# Tuning a minibinder against a tail fibers protein

The starting design is a helical minibinder of 87 residues that rests against its target, a tail fibers protein, mainly through its first two helices. Helix 1 offers leucines to a target methionine and acidic side chains to target lysines. Helix 2 lies across a tryptophan-bearing strand and nearby loops.

Target: MKLTTEQKVQLRETLKAVLSNGESQVVFEKADGTIRSMRCTRDRDILPSDFELVKESQVKRKEAVDMLPVYDTESEGWRAFSFDKLISVNGVKAEHLVQLITQ

Starting design: DDLDILEEILETIHDTMSKYGISQREIGMVFDEMIEYYASGKLDAKNGKIYYEPEKFAEYIAEKLKKAKSDEEKKKIIKEAIKEANQ

Backbone model:
Amino acid sequence: MKLTTEQKVQLRETLKAVLSNGESQVVFEKADGTIRSMRCTRDRDILPSDFELVKESQVKRKEAVDMLPVYDTESEGWRAFSFDKLISVNGVKAEHLVQLITQ
Amino acid sequence: DDLDILEEILETIHDTMSKYGISQREIGMVFDEMIEYYASGKLDAKNGKIYYEPEKFAEYIAEKLKKAKSDEEKKKIIKEAIKEANQ
Repeated sequence: MKLTTEQKVQLRETLKAVLSNGESQVVFEKADGTIRSMRCTRDRDILPSDFELVKESQVKRKEAVDMLPVYDTESEGWRAFSFDKLISVNGVKAEHLVQLITQ
Repeated sequence: DDLDILEEILETIHDTMSKYGISQREIGMVFDEMIEYYASGKLDAKNGKIYYEPEKFAEYIAEKLKKAKSDEEKKKIIKEAIKEANQ
């Protein structure tokens, strides 16, 4: 799925908000073409208590970044996915999510 | 493309550092710093040492992180290693 720069910015903020509010089911295509479905989070209340989420830079980014790190709660490890290969979040298709946020 | 390359590099770093006993907490710090460096436009995913030797880069950081005593020191180690390896 191809995204404009504005769509990448909006999607990144939406995904950070969703993933920071409990666990989510994320489905995406990996770089090797396989499909991964994972239960993951960025919620500080769910992450192990000794984890420190690094605060994002306050310097505004020059380019949109369409990759986000998440903690896979089933495998207990960090993963990252790219937005171009996102399939669904909590059963919502990625294309539909983009349409909703670009209203 | 550059995002596919970065995704594979991050997965290699994760697997390598996990094998060397580095905690997921510290691996998450590495992920955050790598993605921020990429977002700033500074990371050259296709021409840096990280691209060609991601396992050696991960081993280098892992060895230095084991000696660090604070999160501030760990973050500095990661930032400097990324900058050095991106030459």

All structures and outcomes here are computed predictions, plausible but untested by experiment. Each step mutates the running best, which is initially the starting design.

## Step 1: E8→W and H14→G

On binder helix 1, E8 rests against target A31, and H14 grazes target G77 and W78. With a budget only for variants that improve binding, does this pair qualify?

Prediction: It doesn't; expected binding drops sharply, and no reliable bound arrangement emerges. Glycine may weaken the helix, or tryptophan may crowd the interface.

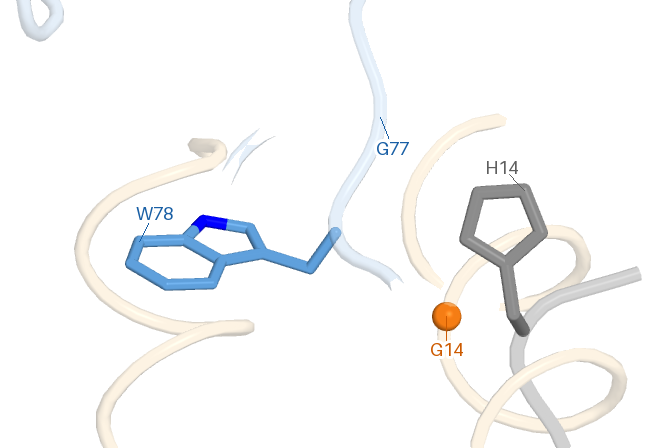
H14→G beside target G77 and W78, with the old side chain gray, the new one orange and target residues blue. Here and below, any dashes link polar atoms that lie close in one sampled model; the text counts only contacts that most of the models share.

## Step 2: D4→W and D71→H

Binder D4, on helix 1, touches target A31 and forms a salt bridge with K85. Binder D71, on helix 4, sits near the like-charged target E52. Is this a gain-of-binding variant?

Prediction: No, it is predicted to lose heavily, and its placement becomes uncertain. Trading a salt bridge for a bulky ring may outweigh any relief of repulsion.

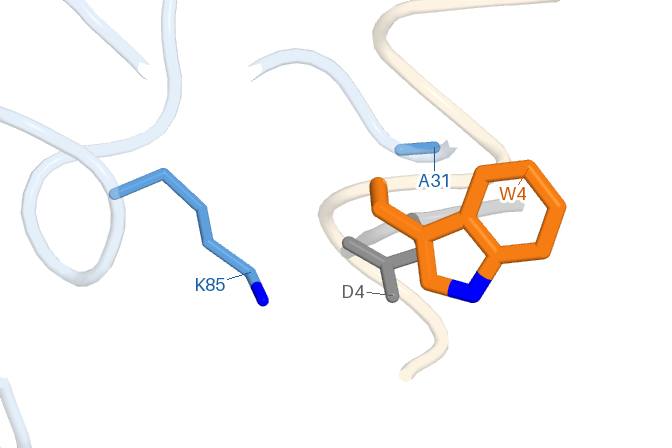
D4→W with target A31 and K85.

## Step 3: Q24→L and D32→Q

On binder helix 2, Q24 nestles among target F51, Y71, G77 and W78, hydrogen bonding to W78 through both backbone and side chain. Binder D32 touches target V54. What happens to complex formation?

Prediction: It is predicted to be strongly disfavoured, with no dependable docking. Leucine cannot make glutamine's side-chain hydrogen bond, which may contribute.

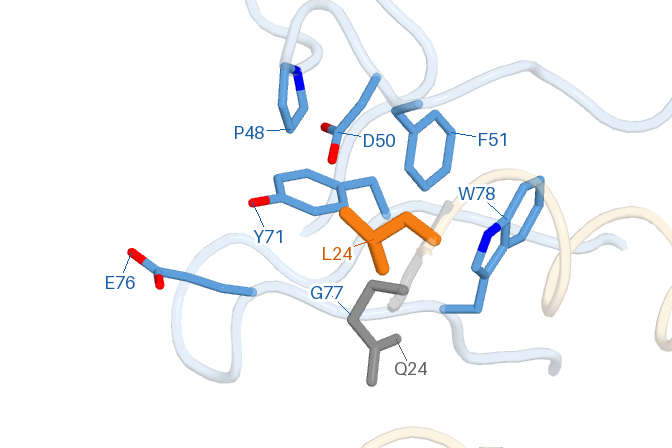
Q24→L among target F51, Y71, G77 and W78.

## Step 4: Q24→V and D71→L

Binder Q24, bonded to target W78, now becomes valine, while binder D71 gives up its charge near target E52. Is the binder likely to be stickier?

Prediction: No, it is expected to be far less sticky, and cannot be placed with confidence. Valine also lacks an amide, and its branching generally suits helices poorly.

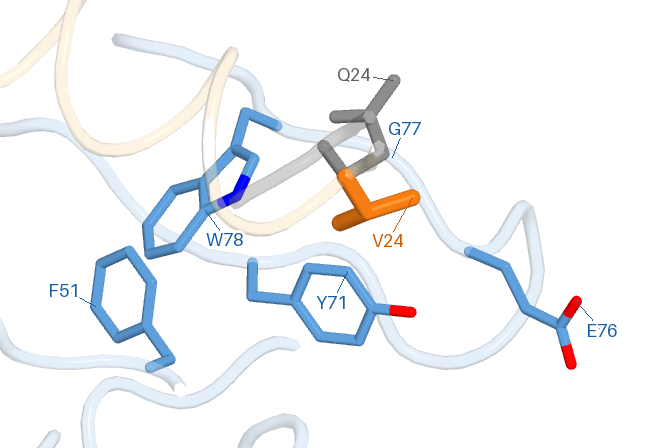
Q24→V among target F51, Y71, E76, G77 and W78.

## Step 5: R25→H and K75→L

Binder R25, on helix 2, lies against target D50 and F51 and bonds to the D50 backbone. Binder K75, on helix 4, has no lasting target contact. Is this variant a stronger binder than the running best?

Prediction: Yes, it is computed to be stronger and becomes the running best. H25 hydrogen bonds to target S49 and stays against F51, while L75 only brushes target V54 and Q58. Binder M29 also meets target F51, binder D32 pairs with target K55, and the repulsion at binder D71 disappears. A closer fit around F51 may explain the gain.

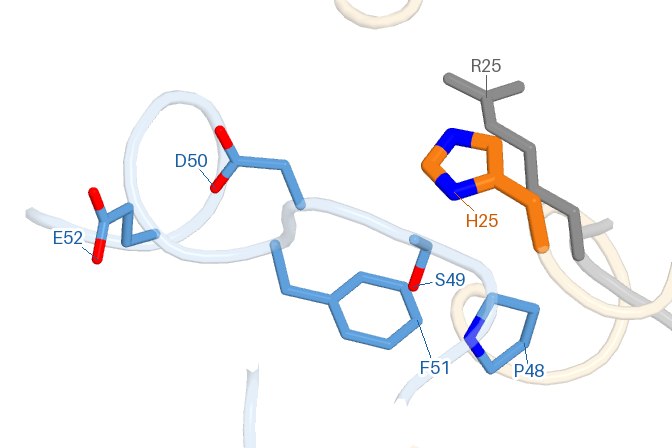
R25→H beside target S49, D50 and F51.

## Step 6: Q24→S and D32→E

Binder Q24 sits among target P48, Y71, G77 and W78, and binder D32 forms a salt bridge with target K55. Would you expect these mutations to destabilise the complex?

Prediction: Yes, severe destabilisation is predicted, with no trustworthy binding mode. Serine is polar but may be too short to reach the W78 backbone. The longer glutamate could also fit poorly.

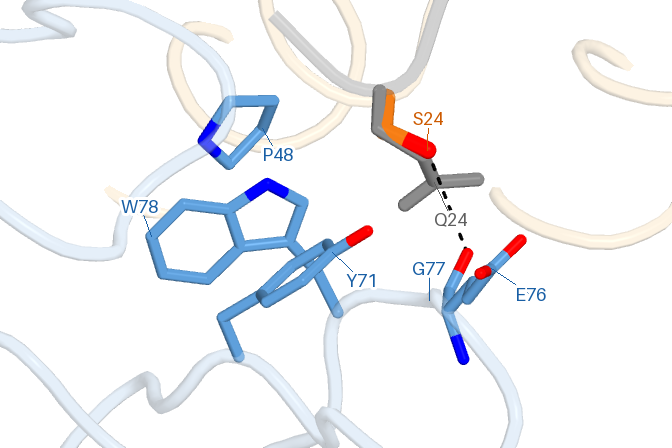
Q24→S among target P48, Y71, G77 and W78.

## Step 7: E7→W and I35→L

Binder E7, on helix 1, touches target K30 and A31 and bonds to the A31 backbone. Binder I35, on helix 2, meets target V65, M67 and P69. If only improvements earn a place, does this pair qualify?

Prediction: It doesn't; modelled binding falls steeply, leaving the docking unresolved. Tryptophan probably disrupts that hydrogen bond, and leucine's different shape may fit the nonpolar patch less well.

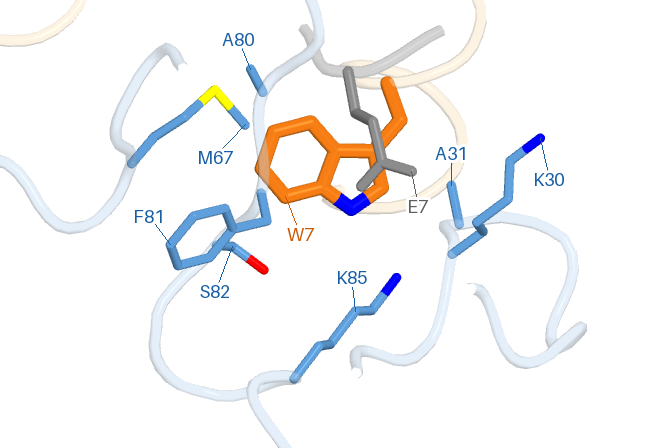
E7→W laid onto the earlier design's pose, near target K30, A31 and A80.

## Step 8: L3→Q and E36→I

Binder L3, on helix 1, leans on target M67. Binder E36, on helix 2, forms salt bridges with target K55 and R61. Should this count as a gain-of-binding variant?

Prediction: No, it is expected to lose binding. Q3 hydrogen bonds to target D66 and S82 but leaves M67, and I36 trades its salt bridges for contact with target V59. Binder D32 also loses target K55. The new contacts apparently fail to repay these losses.

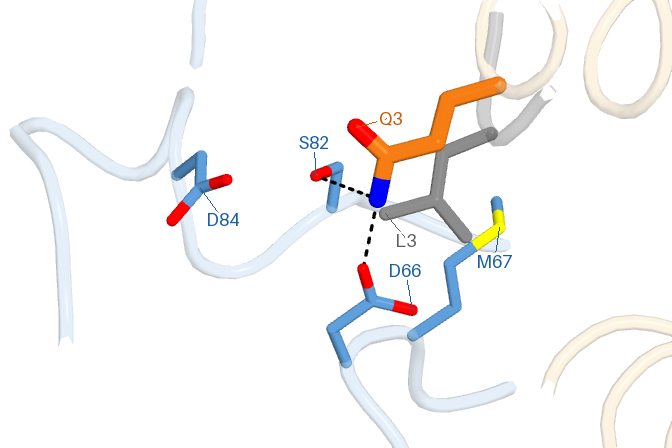
L3→Q with target D66, M67 and S82.

## Step 9: E11→R and L75→Y

Binder E11, on helix 1, forms a salt bridge with target K30, while binder L75 skims target V54 and Q58. How does complex formation respond?

Prediction: It is computed to be strongly disfavoured, and no convincing complex appears. Arginine puts a positive charge beside a lysine, plausibly turning attraction into repulsion. The tyrosine's share is unknown.

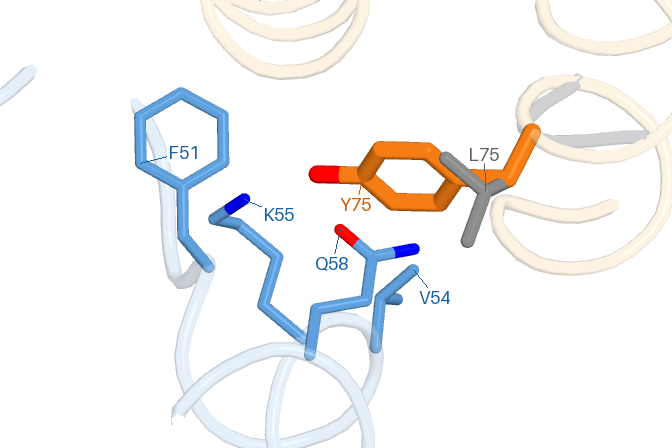
L75→Y laid onto the earlier design's pose, near target V54, K55 and Q58.

## Step 10: S18→K and E36→Q

Binder S18, on helix 1, has no regular target partner, whereas binder E36 pairs with target K55 and R61. Are these mutations likely to make the binder stickier?

Prediction: Yes, it is predicted to be stickier, and both carry forward. K18 lightly touches target S75 and E76, and Q36 rests against target R61 without a salt bridge. Binder Y38 gains contact with target A64 and a hydrogen bond to D66, and binder A39 reaches target K62. Better seating along this loop may offset the lost charge pairs.

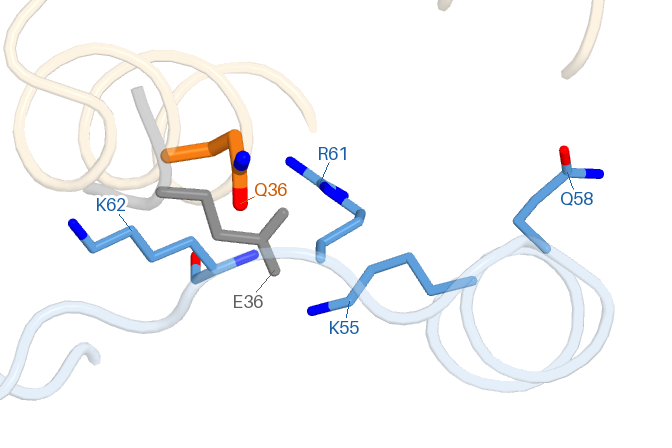
E36→Q with target K55, Q58, R61 and K62.

## Step 11: Q24→A and D32→E

Binder Q24 contacts target P48, Y71 and E76 through W78, while binder D32 now only grazes target F51, R61 and P69. Does this variant bind more strongly than the running best?

Prediction: No, it is modelled as much weaker. A24 keeps its backbone bond to target W78 but loses the side-chain bond and the packing along that strand. Although E32 pairs with target R42, binder Y38 and A39 lose their new loop contacts. Either loss could matter.

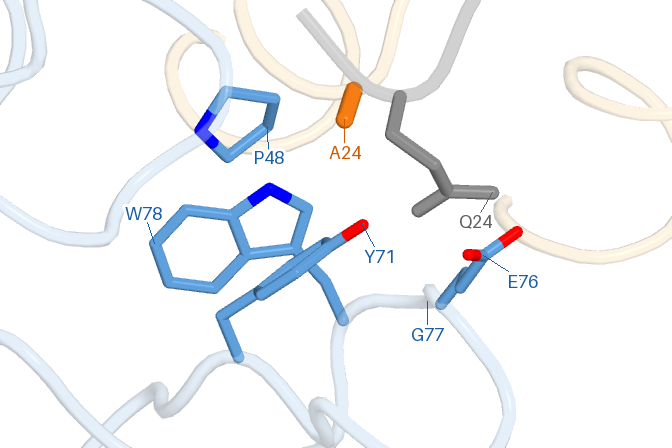
Q24→A among target P48, Y71, E76, G77 and W78.

## Step 12: L3→A, T12→I and Q36→E

Binder L3 touches target D66 and M67, binder T12 on helix 1 has no persistent target contact, and binder Q36 lies against target R61. Would you expect a less stable complex?

Prediction: No, the complex is predicted to be stabilised, making this the running best. A3 still reaches target M67, I12 stays off the interface, and E36 restores the salt bridge with target R61. Binder D4 gains a hydrogen bond to target S82, and binder Y38 meets target M67. Recovering the charge pair while keeping the loop contacts may be what helps.

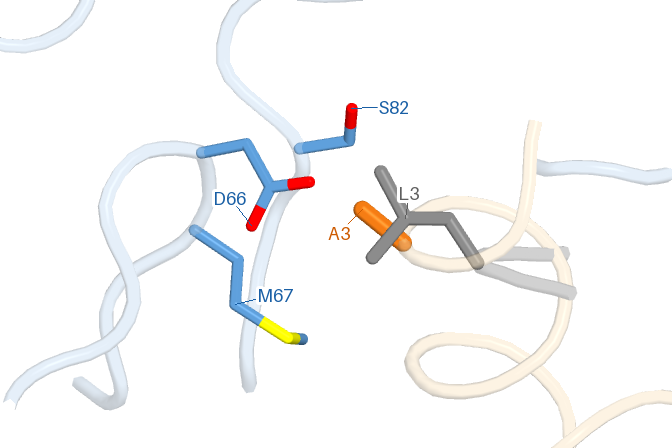
L3→A with target D66, M67 and S82.

## Step 13: H14→N and K46→R

Binder H14 now presses against target G77 and W78 and hydrogen bonds to R79. Binder K46, in a loop, has no stable target partner. Does this pair merit a budget reserved for better binders?

Prediction: It doesn't; computed binding goes down. N14 keeps target G77 and bonds to the W78 backbone, but loses the W78 packing and the R79 bond. A new salt bridge from binder E11 to target R79 seems insufficient to replace the ring's contacts.

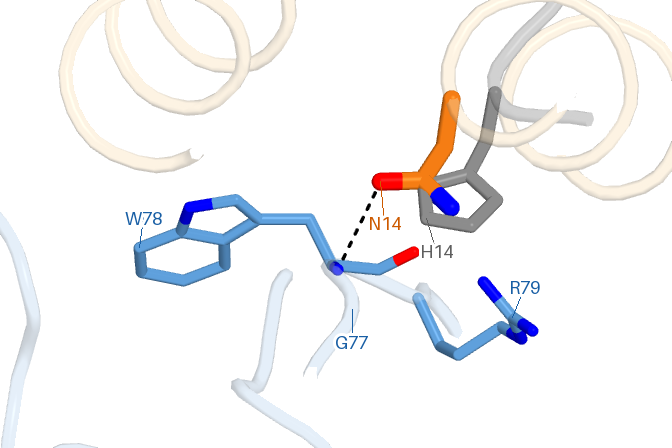
H14→N with target G77, W78 and R79.

## Step 14: D1→S, Q24→A and Y38→M

At the binder's tip, D1 lies near the like-charged target D84. Binder Q24 holds target W78, and binder Y38, on helix 2, covers target A64, D66 and M67, hydrogen bonding to D66. Is this a gain-of-binding variant?

Prediction: No, a large loss is predicted. S1 has no lasting contact, A24 again lacks the side-chain bond, and M38 retains only target M67. The lost contacts probably outweigh the eased repulsion.

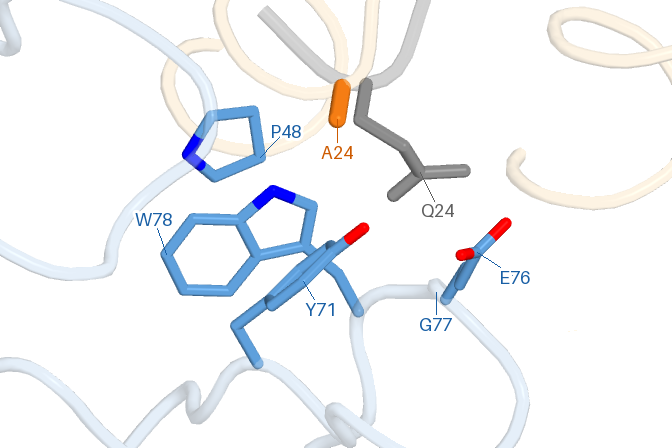
Q24→A beside target P48, Y71 and W78.

## Step 15: Q24→A and Y38→R

The side chains of binder Q24 and Y38 hydrogen bond to target W78 and D66, respectively. What does replacing both do to complex formation?

Prediction: It is predicted to be disfavoured. A24 touches target P48 and Y71 but holds W78 only through its own backbone. R38 forms a salt bridge with target D66 yet loses tyrosine's packing. That charge pair apparently cannot cover the combined cost.

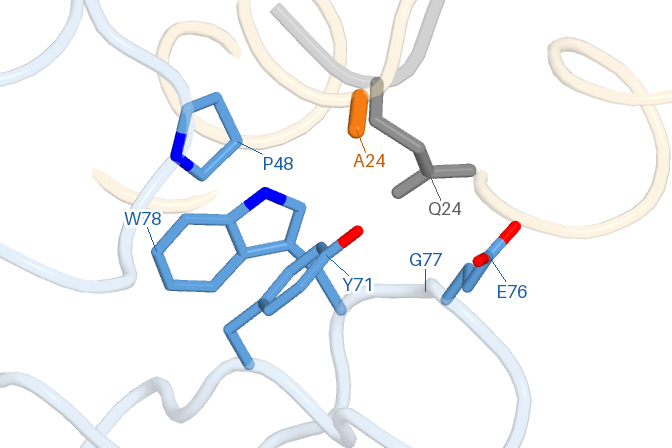
Q24→A with target P48, Y71, G77 and W78.

## Step 16: H14→N and Y38→R

Binder H14 engages target G77, W78 and R79, while binder Y38 lies over target A64, D66 and M67. Is this variant likely to be stickier?

Prediction: No, it is expected to be much less sticky. N14 bonds to the backbone of target W78 and R38 pairs with target D66, but most of the rings' packing is gone. The drop exceeds that in step 13, suggesting that Y38→R adds its own cost.

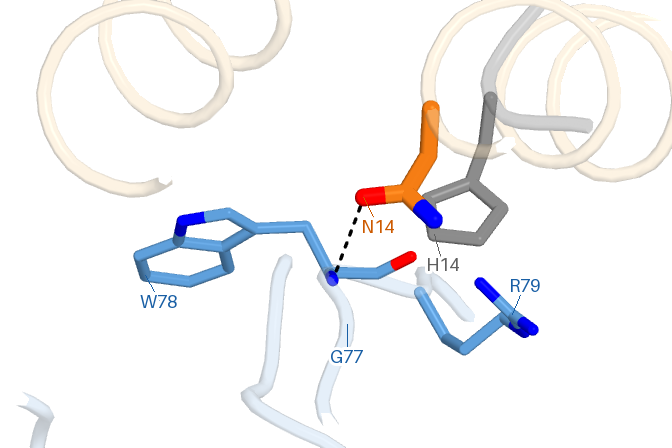
H14→N beside target G77, W78 and R79.

## Step 17: E8→M and E72→I

Binder E8 rests on target A31, and binder E72, on helix 4, has no consistent target contact. Is this variant stronger than the running best?

Prediction: Yes, it is predicted to be stronger, and both mutations are kept. M8 only skims target A31, and I72 stays clear of the target. Binder E7 regains target K30, while binder D4 loses its bond to target S82. These small shifts do not explain the gain.

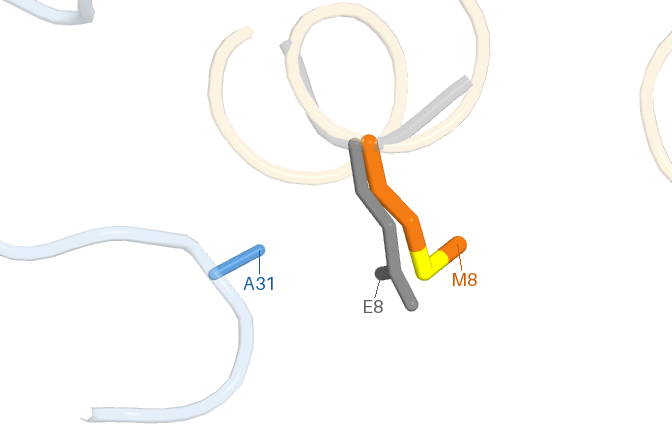
E8→M beside target A31.

## Step 18: H14→W, E36→D and Y38→F

Binder H14 bonds to target R79, binder E36 to target R61 and the K62 backbone, and binder Y38 to target D66. Would you expect these mutations to destabilise the complex?

Prediction: Yes, the modelled complex is greatly destabilised and has no well-defined arrangement. Tryptophan may be too large and aspartate too short, while phenylalanine lacks tyrosine's hydroxyl. Their effects cannot be separated.

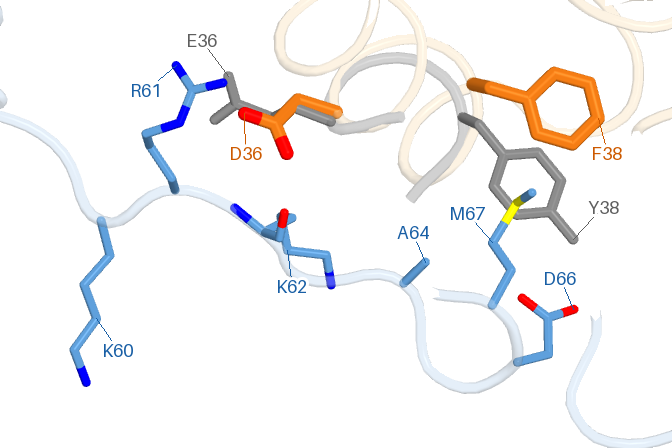
E36→D and Y38→F laid onto the earlier design's pose, near target R61, K62, A64, D66 and M67.

## What this target wants

The best design overall comes from step 17 and is predicted to bind far better than the start, with a confidently modelled interface. It carries L3→A, E8→M, T12→I, S18→K, R25→H, E72→I and K75→L.

Final design: DDADILEMILEIIHDTMKKYGISQHEIGMVFDEMIEYYASGKLDAKNGKIYYEPEKFAEYIAEKLKKAKSDIEKLKIIKEAIKEANQ

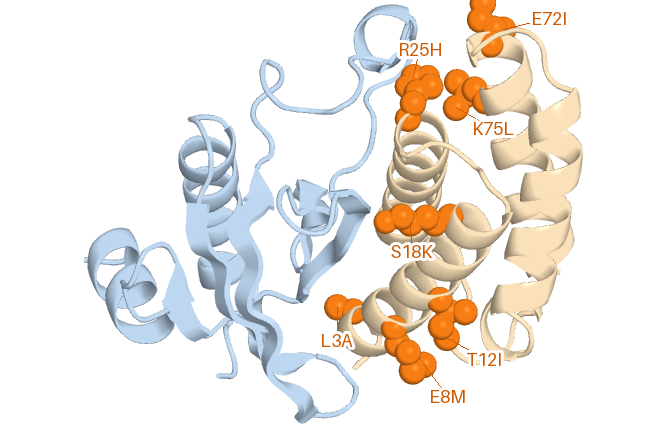
The final complex, with the target pale blue, the binder pale orange and side chains that differ from the start as orange spheres.

Because mutations always come in groups, each position's role is an inference. The predictions most consistently favour glutamine at binder position 24, where it both packs against and hydrogen bonds to target W78. Every variant with leucine, valine, serine or alanine there fares worse. They also favour rings that combine packing with a hydrogen bond: binder H14 at target W78 and R79, binder H25 at target S49 and F51, and binder Y38 on the loop around target D66.

Around these, the predictions favour acidic binder residues at 4, 7, 11 and 36, facing the target's basic K85, K30 and R61, although glutamine is tolerated at 36. Nonpolar binder residues at 3, 6 and 35 suit target M67 and P69, with alanine sufficient at 3. The predictions argue against tryptophan along the contact face of helix 1, a positive charge opposite target K30, and giving up a well-packed ring for a new polar contact.